Mutating a minibinder against hydroxyisourate hydrolase

The surface in question, on hydroxyisourate hydrolase from Pseudonocardia, is made of beta strands, neighbouring loops and a little helix. It mixes aromatic rings and aliphatic side chains with polar groups. Our binder has 88 residues. All structures and binding effects here are computed, and none has been measured.

Target sequence: MPLTVEVVDLTHGRPASDVRVGLECSDGSVWTAVAAATTDESGRIDDWGGADGHDRDLRLVIDARRYFAAQGLLSSQADITIAVGPTSPWLVRHVPVLLAPFGYSTYTGLSS

Starting binder: QKFRKATKLTKKQIDYIVRKIEKLAEQGKGGHDITFFLDDPNDSPDAEEKLEKIRDDPKSAKELFIGAALFIALANNNIDDEDEDEDN

Computed backbone of the complex, before any changes:
């Protein structure tokens, strides 16, 4: 899967390491988990371990609550979902996520 | 157990955030999609004005990405306890 994620901790001004991120695809009307990983010490996920590379809708599911609770910070209780859209096996995608307890920002570089 | 709000960002932390955001914004290619979430959008009148600029001018999407990320970082870390210090 040519998809990388980088999570930045806006609360502390550092990479957000040990953030759990799920990758889901739509197989029609239902979202199905196809991979999961955690960010490394640089806040990155570069490899999803055998994820399906087909042209299907994809989304990222970020467990920000677990990350901030481990630091004693209250945060939003909902998982953050980020639509990535269909991907191409010929194009590497990079999804930055700028993360705070009650807000986030992302920029995928896709037209919508 | 009550969680407390984060401490104010230092200048060094702000410098890191700014440089990282600028690097990440330069990595984007082609079109763009910016998503952000604020817990209390009514306290952010500048965010609504900036969102209108995205609607009208695609070049400002990267600038709004940078501004929104800095706004989110400051709003989540640096809430002053002395809201009454601002005079009209």
């Amino acid at each position: 899967m040519p998809l990388t994620v980088e999570v930045v901790d806006l609360t502390h001004g550092r990479p957000a390491s040990d953030v759990r991120v799920g990758l889901e695809c739509s197989d029609g009307s239902v979202w199905t988990a196809v991979a999961a990983a955690t960010t490394d010490e640089s806040g990155r996920i570069d490899d999803w371990g055998g994820a399906d590379g087909h042209d299907r809708d994809l989304r990222l599911v970020i467990d920000a609550r677990r990350y901030f609770a481990a630091q004693g910070l209250l945060s939003s209780q909902a998982d953050i979902t980020i639509a990535v859209g269909p991907t191409s096996p010929w194009l590497v995608r990079h999804v930055p996520v700028l993360l705070a307890p009650f807000g986030y920002s992302t920029y995928t570089g896709l037209s919508s | 157990q009550k969680f407390r709000k984060a401490t104010k960002l230092t200048k060094k932390q702000i410098d890191y955030i700014v440089r990282k955001i600028e690097k990440l914004a330069e990595q984007g290619k082609g079109g763009h999609d910016i998503t952000f979430f604020l817990d209390d959008p009514n306290d952010s009148p500048d965010a609504e004005e900036k969102l209108e600029k995205i609607r009208d001018d695609p070049k400002s999407a990267k600038e709004l990405f940078i501004g929104a990320a800095l706004f989110i970082a400051l709003a989540n870390n640096n809430i002053d306890d002395e809201d009454e210090d601002e005079d009209n």

Mutations are always in the binder, and each mutant is built on and compared with the current lead. At first that is the starting design, which has no reliably modelled position on the target, and so no contacts we can trust.

Do L38P, in the binder's strand, and D39G, in the loop after it, leave binding intact? Prediction: yes, essentially untouched, though neither version docks convincingly. Proline removes a backbone hydrogen-bond donor and glycine adds flexibility, but we cannot tie either to the interface. The starting design stays.

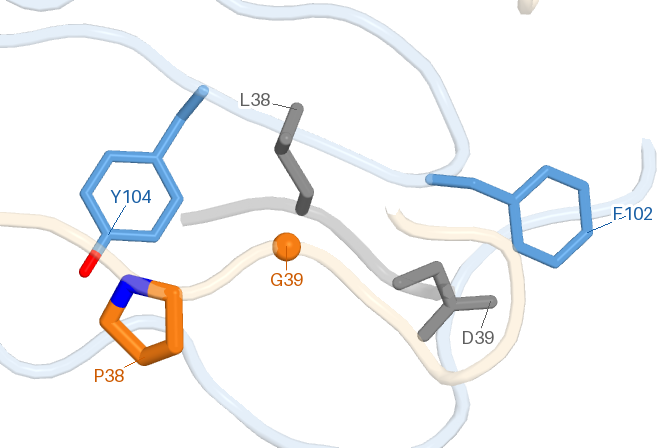
L38P and D39G near target F102 and Y104, with the old binder laid onto the new pose; in close-ups, old side chains are gray, new ones orange and target residues blue. The close-ups each come from a single predicted structure, whose polar contacts are dashed; the description keeps to bonds found in a majority of the models.

Would I17M in the first helix, H32V in a loop and A73W in the third helix count as affinity-maturing? Prediction: no, they erode affinity. The placement remains uncertain, so no contact explains the decline, and the mutant is dropped.

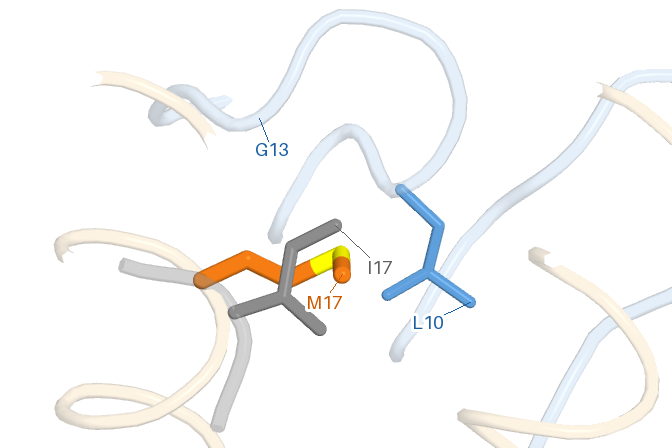
I17M, with target L10 and G13.

Do the loop mutations K5F and L9I, together with F36P in the strand, compromise recognition? Prediction: yes, recognition is compromised. Again there is no dependable pose. Proline may disrupt the strand, but its effect cannot be separated from the others.

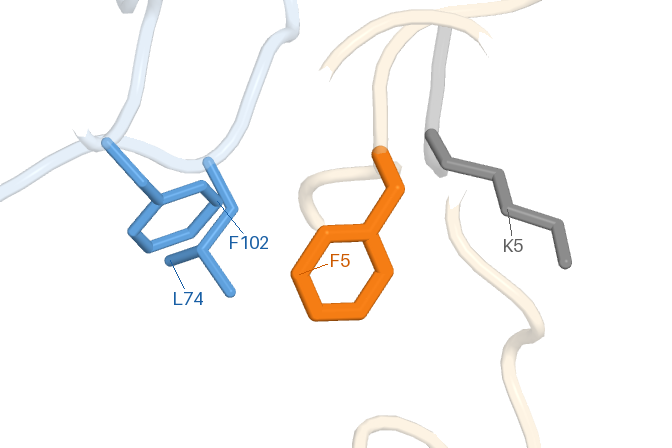
K5F, with target L74 and F102.

What do K5A in the opening loop and L24D in the first helix do to binding? Prediction: they impair it, and the binder still has no settled position. Swapping a helix-friendly leucine for a short, charged aspartate is a plausible cause, though only a guess.

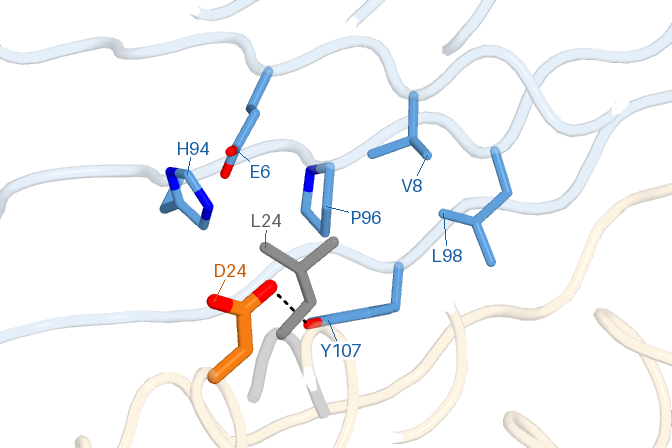
L24D, with target E6, V8, H94, P96, L98 and Y107.

Is binding enhanced by Y16W in the first helix and A75Q in the third? Prediction: yes, greatly, and a credible pose appears. W16 lies against target V8, G13, R14 and P15, while Q75 makes no lasting contact. The broad indole ring probably suits this patch, where glycine leaves room and valine and proline offer nonpolar surface. That favors W16 as the explanation, although the two mutations are not tested apart. This mutant becomes the current lead.

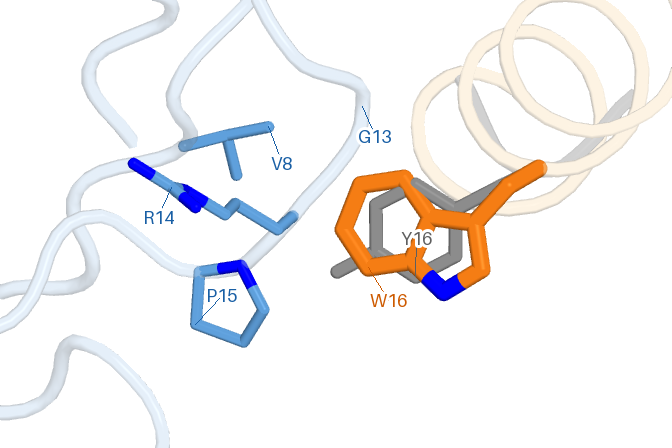
Y16W, with target V8, G13, R14 and P15.

Do R4Y, W16Q and G30M leave binding intact? In the opening loop, R4 pairs its backbone with target G72 and L74, hydrogen-bonds to the Q71 backbone and rests on L73. W16 covers the patch just described, and loop residue G30 grazes target Y107 and L110. Prediction: no, binding is severely impaired, and the pose is no longer reliable. Losing the indole is a likely contributor, but the other two may also matter.

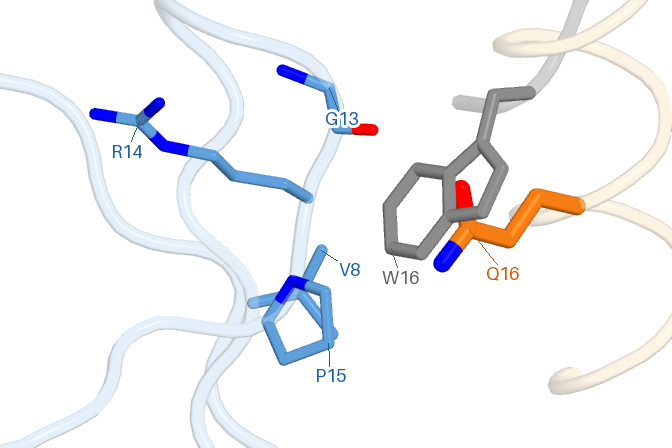
W16Q, with target V8, G13, R14 and P15.

Would G28Y, T35D and N76R be considered affinity-maturing? Loop residue G28 only brushes target Y107, T35 in the strand pairs its backbone with target T106, and N76 in the third helix just reaches target F102. Prediction: yes, they mature affinity. Y28 now packs against target Y107. D35 keeps the backbone pairing while adding a hydrogen bond and close contact with target Y104, and R76 has no consistent partner. An aromatic neighbour for one tyrosine and an acceptor for the other could both help. All three are carried forward in the new lead.

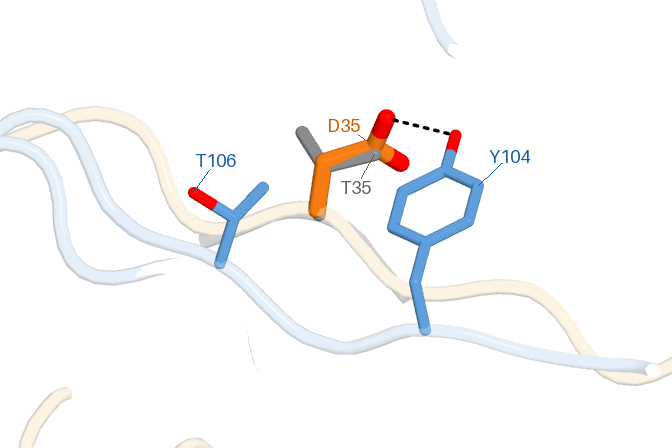
T35D, with target Y104 and T106.

Do R4H and F36Y compromise recognition? R4 makes backbone hydrogen bonds with target G72 and L74, and F36 in the strand sits against target S105. Prediction: yes, badly, and the binder cannot be placed with confidence. The extra hydroxyl at 36 may be hard to accommodate, or histidine may unsettle the loop; the contacts do not tell us which.

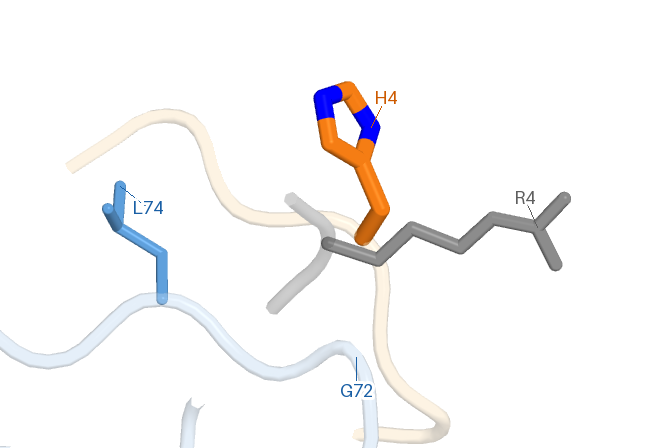
R4H, with target G72 and L74.

What do F3L, D35F and P41S do to binding? F3, in the opening loop, covers target A69, G72, L73 and L74. D35 hydrogen-bonds to target Y104, and P41, in the loop after the strand, leans on target F102. Prediction: they impair it sharply. L3 keeps all its partners except target A69. F35 stays paired with target T106 and packs against it but gives up Y104, and S41 loses hold of F102. New contacts from binder A69 to target L98 and binder I72 to target Y104 apparently do not compensate.

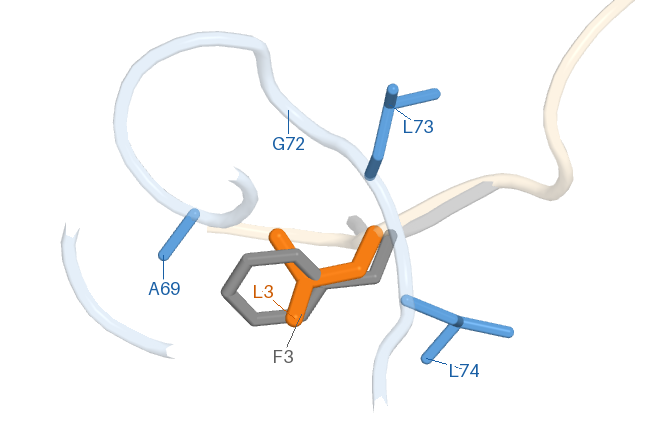
F3L, with target A69, G72, L73 and L74.

Is binding enhanced by F3L with R4K? F3 again starts against target A69 and G72 to L74, with R4 bonded through its backbone to G72 and L74. Prediction: yes, enhanced. L3 contacts target G72, L73 and L74, and K4 preserves the backbone bonds. With nothing gained at either position, the reason is unclear. The result does suggest that the previous mutant suffers from D35F or P41S rather than F3L. This is now the current lead.

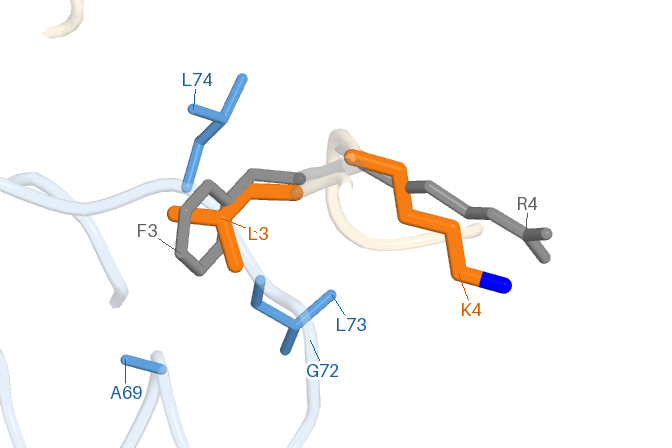
F3L and R4K, with target A69, G72, L73 and L74.

Do G30I, F37N and A73V leave binding intact? G30 skims target L110, F37 in the strand both packs against target Y104 and pairs with its backbone, and A73 in the third helix touches target L10. Prediction: no, binding is heavily impaired, with no trustworthy pose. Removing an aromatic ring could be costly, as could crowding two small positions with branched side chains.

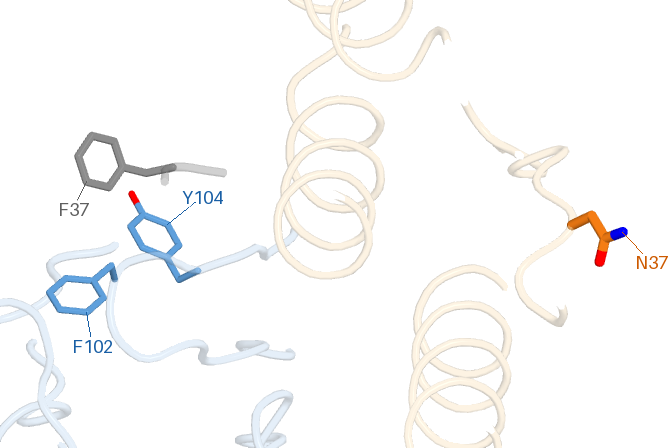
F37N beside target F102 and Y104, with the mutant laid onto the earlier design's pose.

Would G31A, F37N and D40E be affinity-maturing? Loop residue G31 lightly touches target G109, F37 lies on target Y104, and D40, just past the strand, meets target F102. Prediction: no, they erode affinity steeply. A31 reaches target Y107, N37 keeps both kinds of contact with Y104, and binder I72 picks up target G103. However, E40 and P41 both let go of F102. That loss may matter, and asparagine probably offers Y104 less than a phenyl ring does.

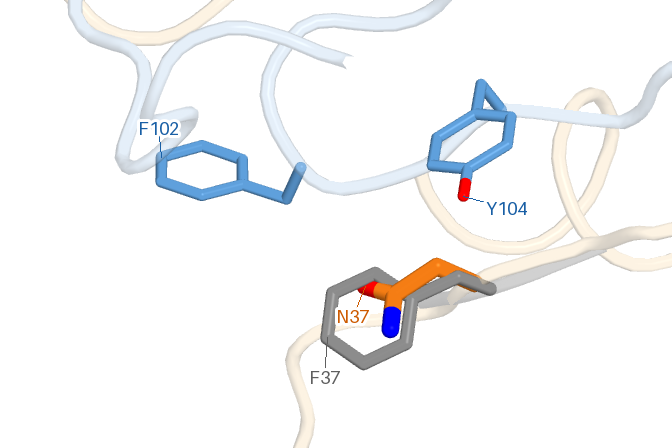
F37N, with target F102 and Y104.

Do K29E and G31A compromise recognition? Both are in the loop before the strand, where K29 brushes target L110 and S112, and G31 brushes target G109. Prediction: yes, recognition is compromised. E29 retains only a faint touch on target S112, A31 packs against target Y107, and D40 loses target F102. Perhaps altering this loop shifts the strand enough to loosen its far end.

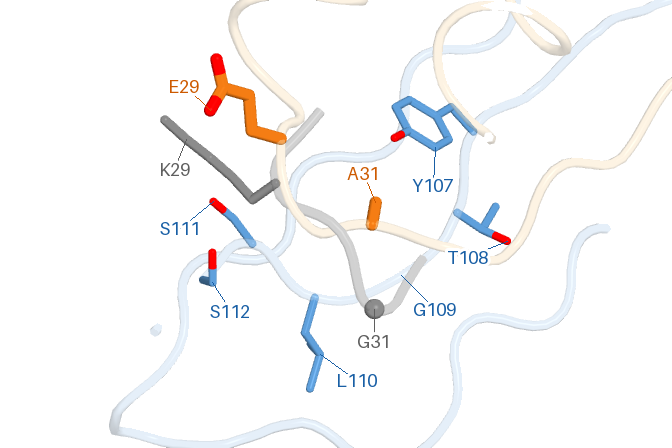
K29E and G31A, with target Y107 through S112.

What do A6Q and D40E do to binding? A6, in the opening loop, is just within reach of target T11, L73 and P101, while D40 rests on target F102. Prediction: they impair it greatly. Q6 settles against target T11 and binder I72 gains target G103, but E40, L38 and P41 all lose F102, and D35 stops packing against target Y104. D40E has now twice accompanied a retreat from F102, hinting that the longer acid fits this loop poorly.

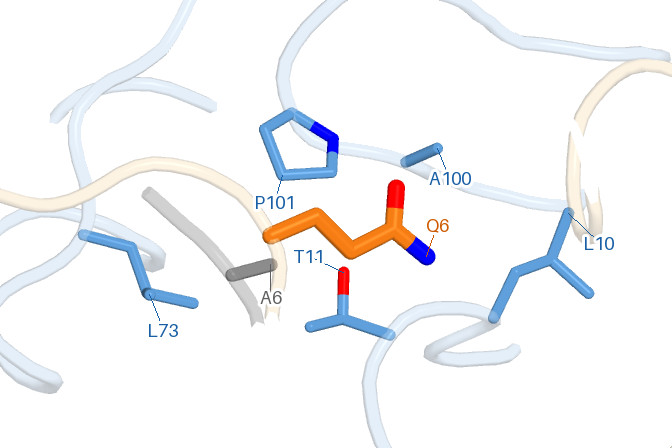
A6Q, with target L10, T11, L73, A100 and P101.

Is binding enhanced by F37I and P41L? These replace the ring lying on target Y104 and the proline touching target F102. Prediction: no, it is much diminished, and the docking becomes uncertain. Both replacements are hydrophobic, so greasiness alone seems insufficient. The flat ring, the proline's rigidity or both may be needed.

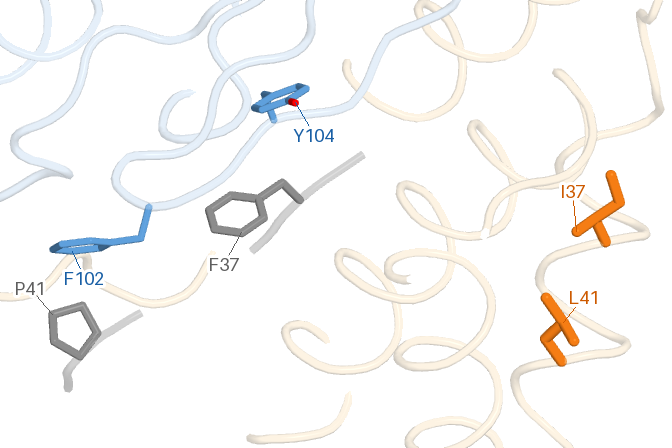
F37I and P41L beside target F102 and Y104, with the mutant laid onto the earlier design's pose.

Do L24I and A69F leave binding intact? L24, in the first helix, packs against target P96 and L98 and hydrogen-bonds through its backbone to target Y107. Binder A69, in the third helix, grazes target L10, L98 and S105. Prediction: no, binding is strongly impaired. I24 contacts target E6 and P96 but loses L98 and Y107, while F69 presses on target L10. Elsewhere, Y28 bonds to the target H94 backbone, F65 gains target P96 and D35 packs on target T106, yet D35 loses Y104 and L38 loses F102. The altered shapes seem to reseat the binder at the expense of its strand contacts.

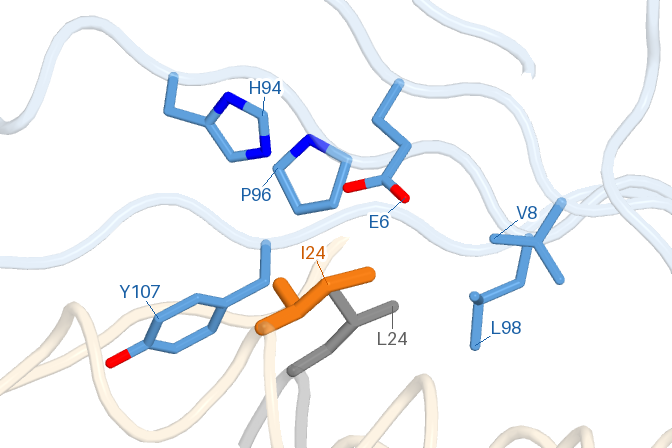
L24I, with target E6, V8, H94, P96, L98 and Y107.

Would I17A, L38M and D40E count as affinity-maturing? I17, in the first helix, sits against target L10 and G13, while L38 and D40 both touch target F102. Prediction: no, affinity falls a long way, and no convincing pose remains. Alanine probably leaves a gap beside target L10, while the other mutations may disturb the fit around F102.

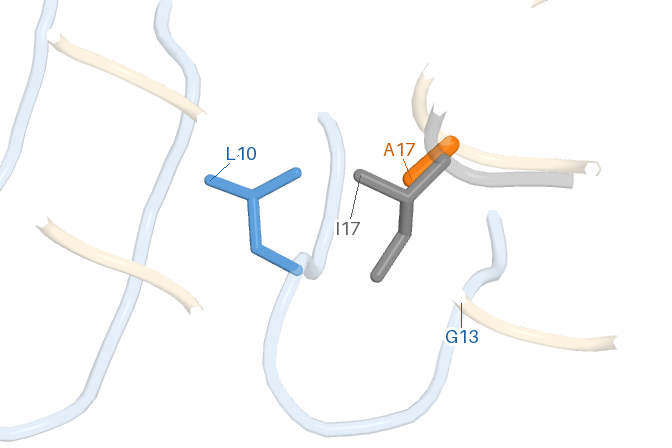
I17A, with target L10 and G13.

Do K29E and F37N compromise recognition? K29 is at the fringe, near target L110 and S112, and F37 lies along target Y104. Prediction: yes, severely, leaving the placement in doubt. Every mutant that replaces F37 fares much worse, which points to its ring, although it is never changed alone.

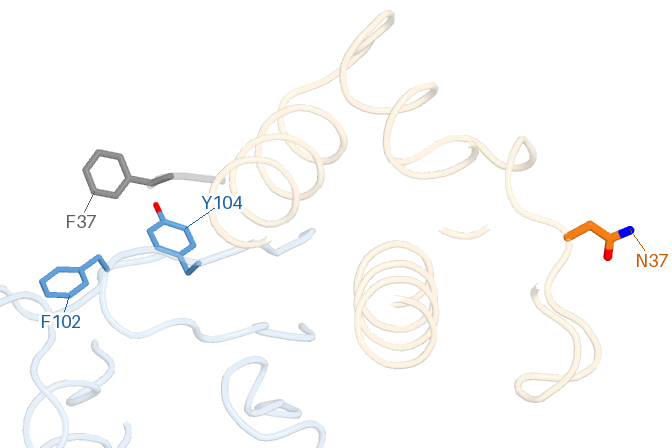
F37N beside target F102 and Y104, with the mutant laid onto the earlier design's pose.

What do K5M, W16Q and A69S do to binding? K5 brushes target L73 and L74, W16 covers target V8 and G13 to P15, and binder A69 lies near target L10, L98 and S105. Prediction: they impair it greatly. M5 gains target L74 and F102, S69 hydrogen-bonds to target S105, and binder A6 and I72 reach target L73 and G103 respectively. But Q16 only skims target H12, binder Q13 loses its hold on H12, and D35 no longer packs against target Y104. Scattered new contacts apparently cannot replace the tryptophan's broad coverage.

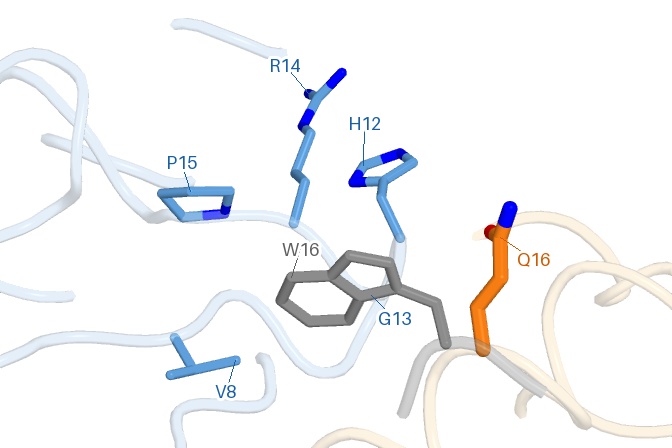
W16Q, with target V8, H12, G13, R14 and P15.

The best design overall is the lead made with F3L and R4K, which also carries Y16W, G28Y, T35D, A75Q and N76R. It is predicted to bind far better than the start, with a confidently modelled interface.

Final binder: QKLKKATKLTKKQIDWIVRKIEKLAEQYKGGHDIDFFLDDPNDSPDAEEKLEKIRDDPKSAKELFIGAALFIALQRNNIDDEDEDEDN

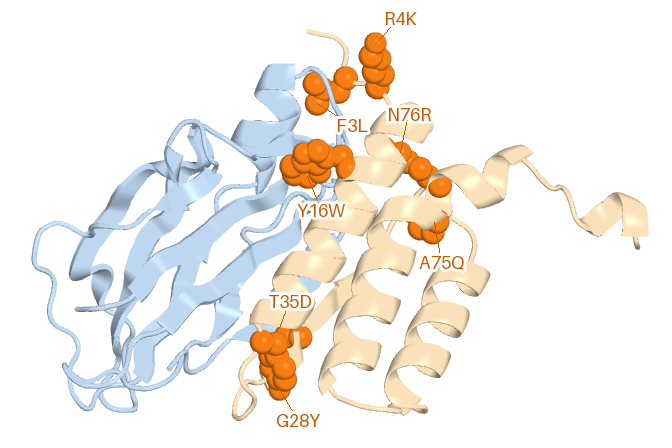
The whole final complex, with the target pale blue, the binder pale orange and side chains that differ from the start as orange spheres.

So what does this target want? The predictions favor a binder strand that pairs its backbone with the target's, through binder D33, D35, F37 and D39 opposite target T108, T106, Y104 and F102. Along it, they favor a small hydrogen-bond acceptor at 35 and an aromatic ring at 37 for target Y104, with L38, D40 and P41 gathered around target F102.

On the first helix, they favor tryptophan at 16 over target V8 and G13 to P15, and aliphatic side chains at 17, 21 and 24 against target L10, P96 and L98. Binder K20 adds a salt bridge to target E6, and binder Q13 and R76 bond to the backbone of target H12 and T11. Aromatic residues at binder 28 and 65 meet target Y107, while leucine at 3 and lysine at 4 suit the target's G72 to L74 loop.

The models argue against removing the rings at binder 16 and 37, lengthening D40, replacing P41, putting a ring at 4, or enlarging the small residues at 30, 31, 69 and 73. Since every mutant combines changes, these cautions are inferences. Above all, the predictions disfavor picking up new contacts at the cost of the hold on target F102 and Y104.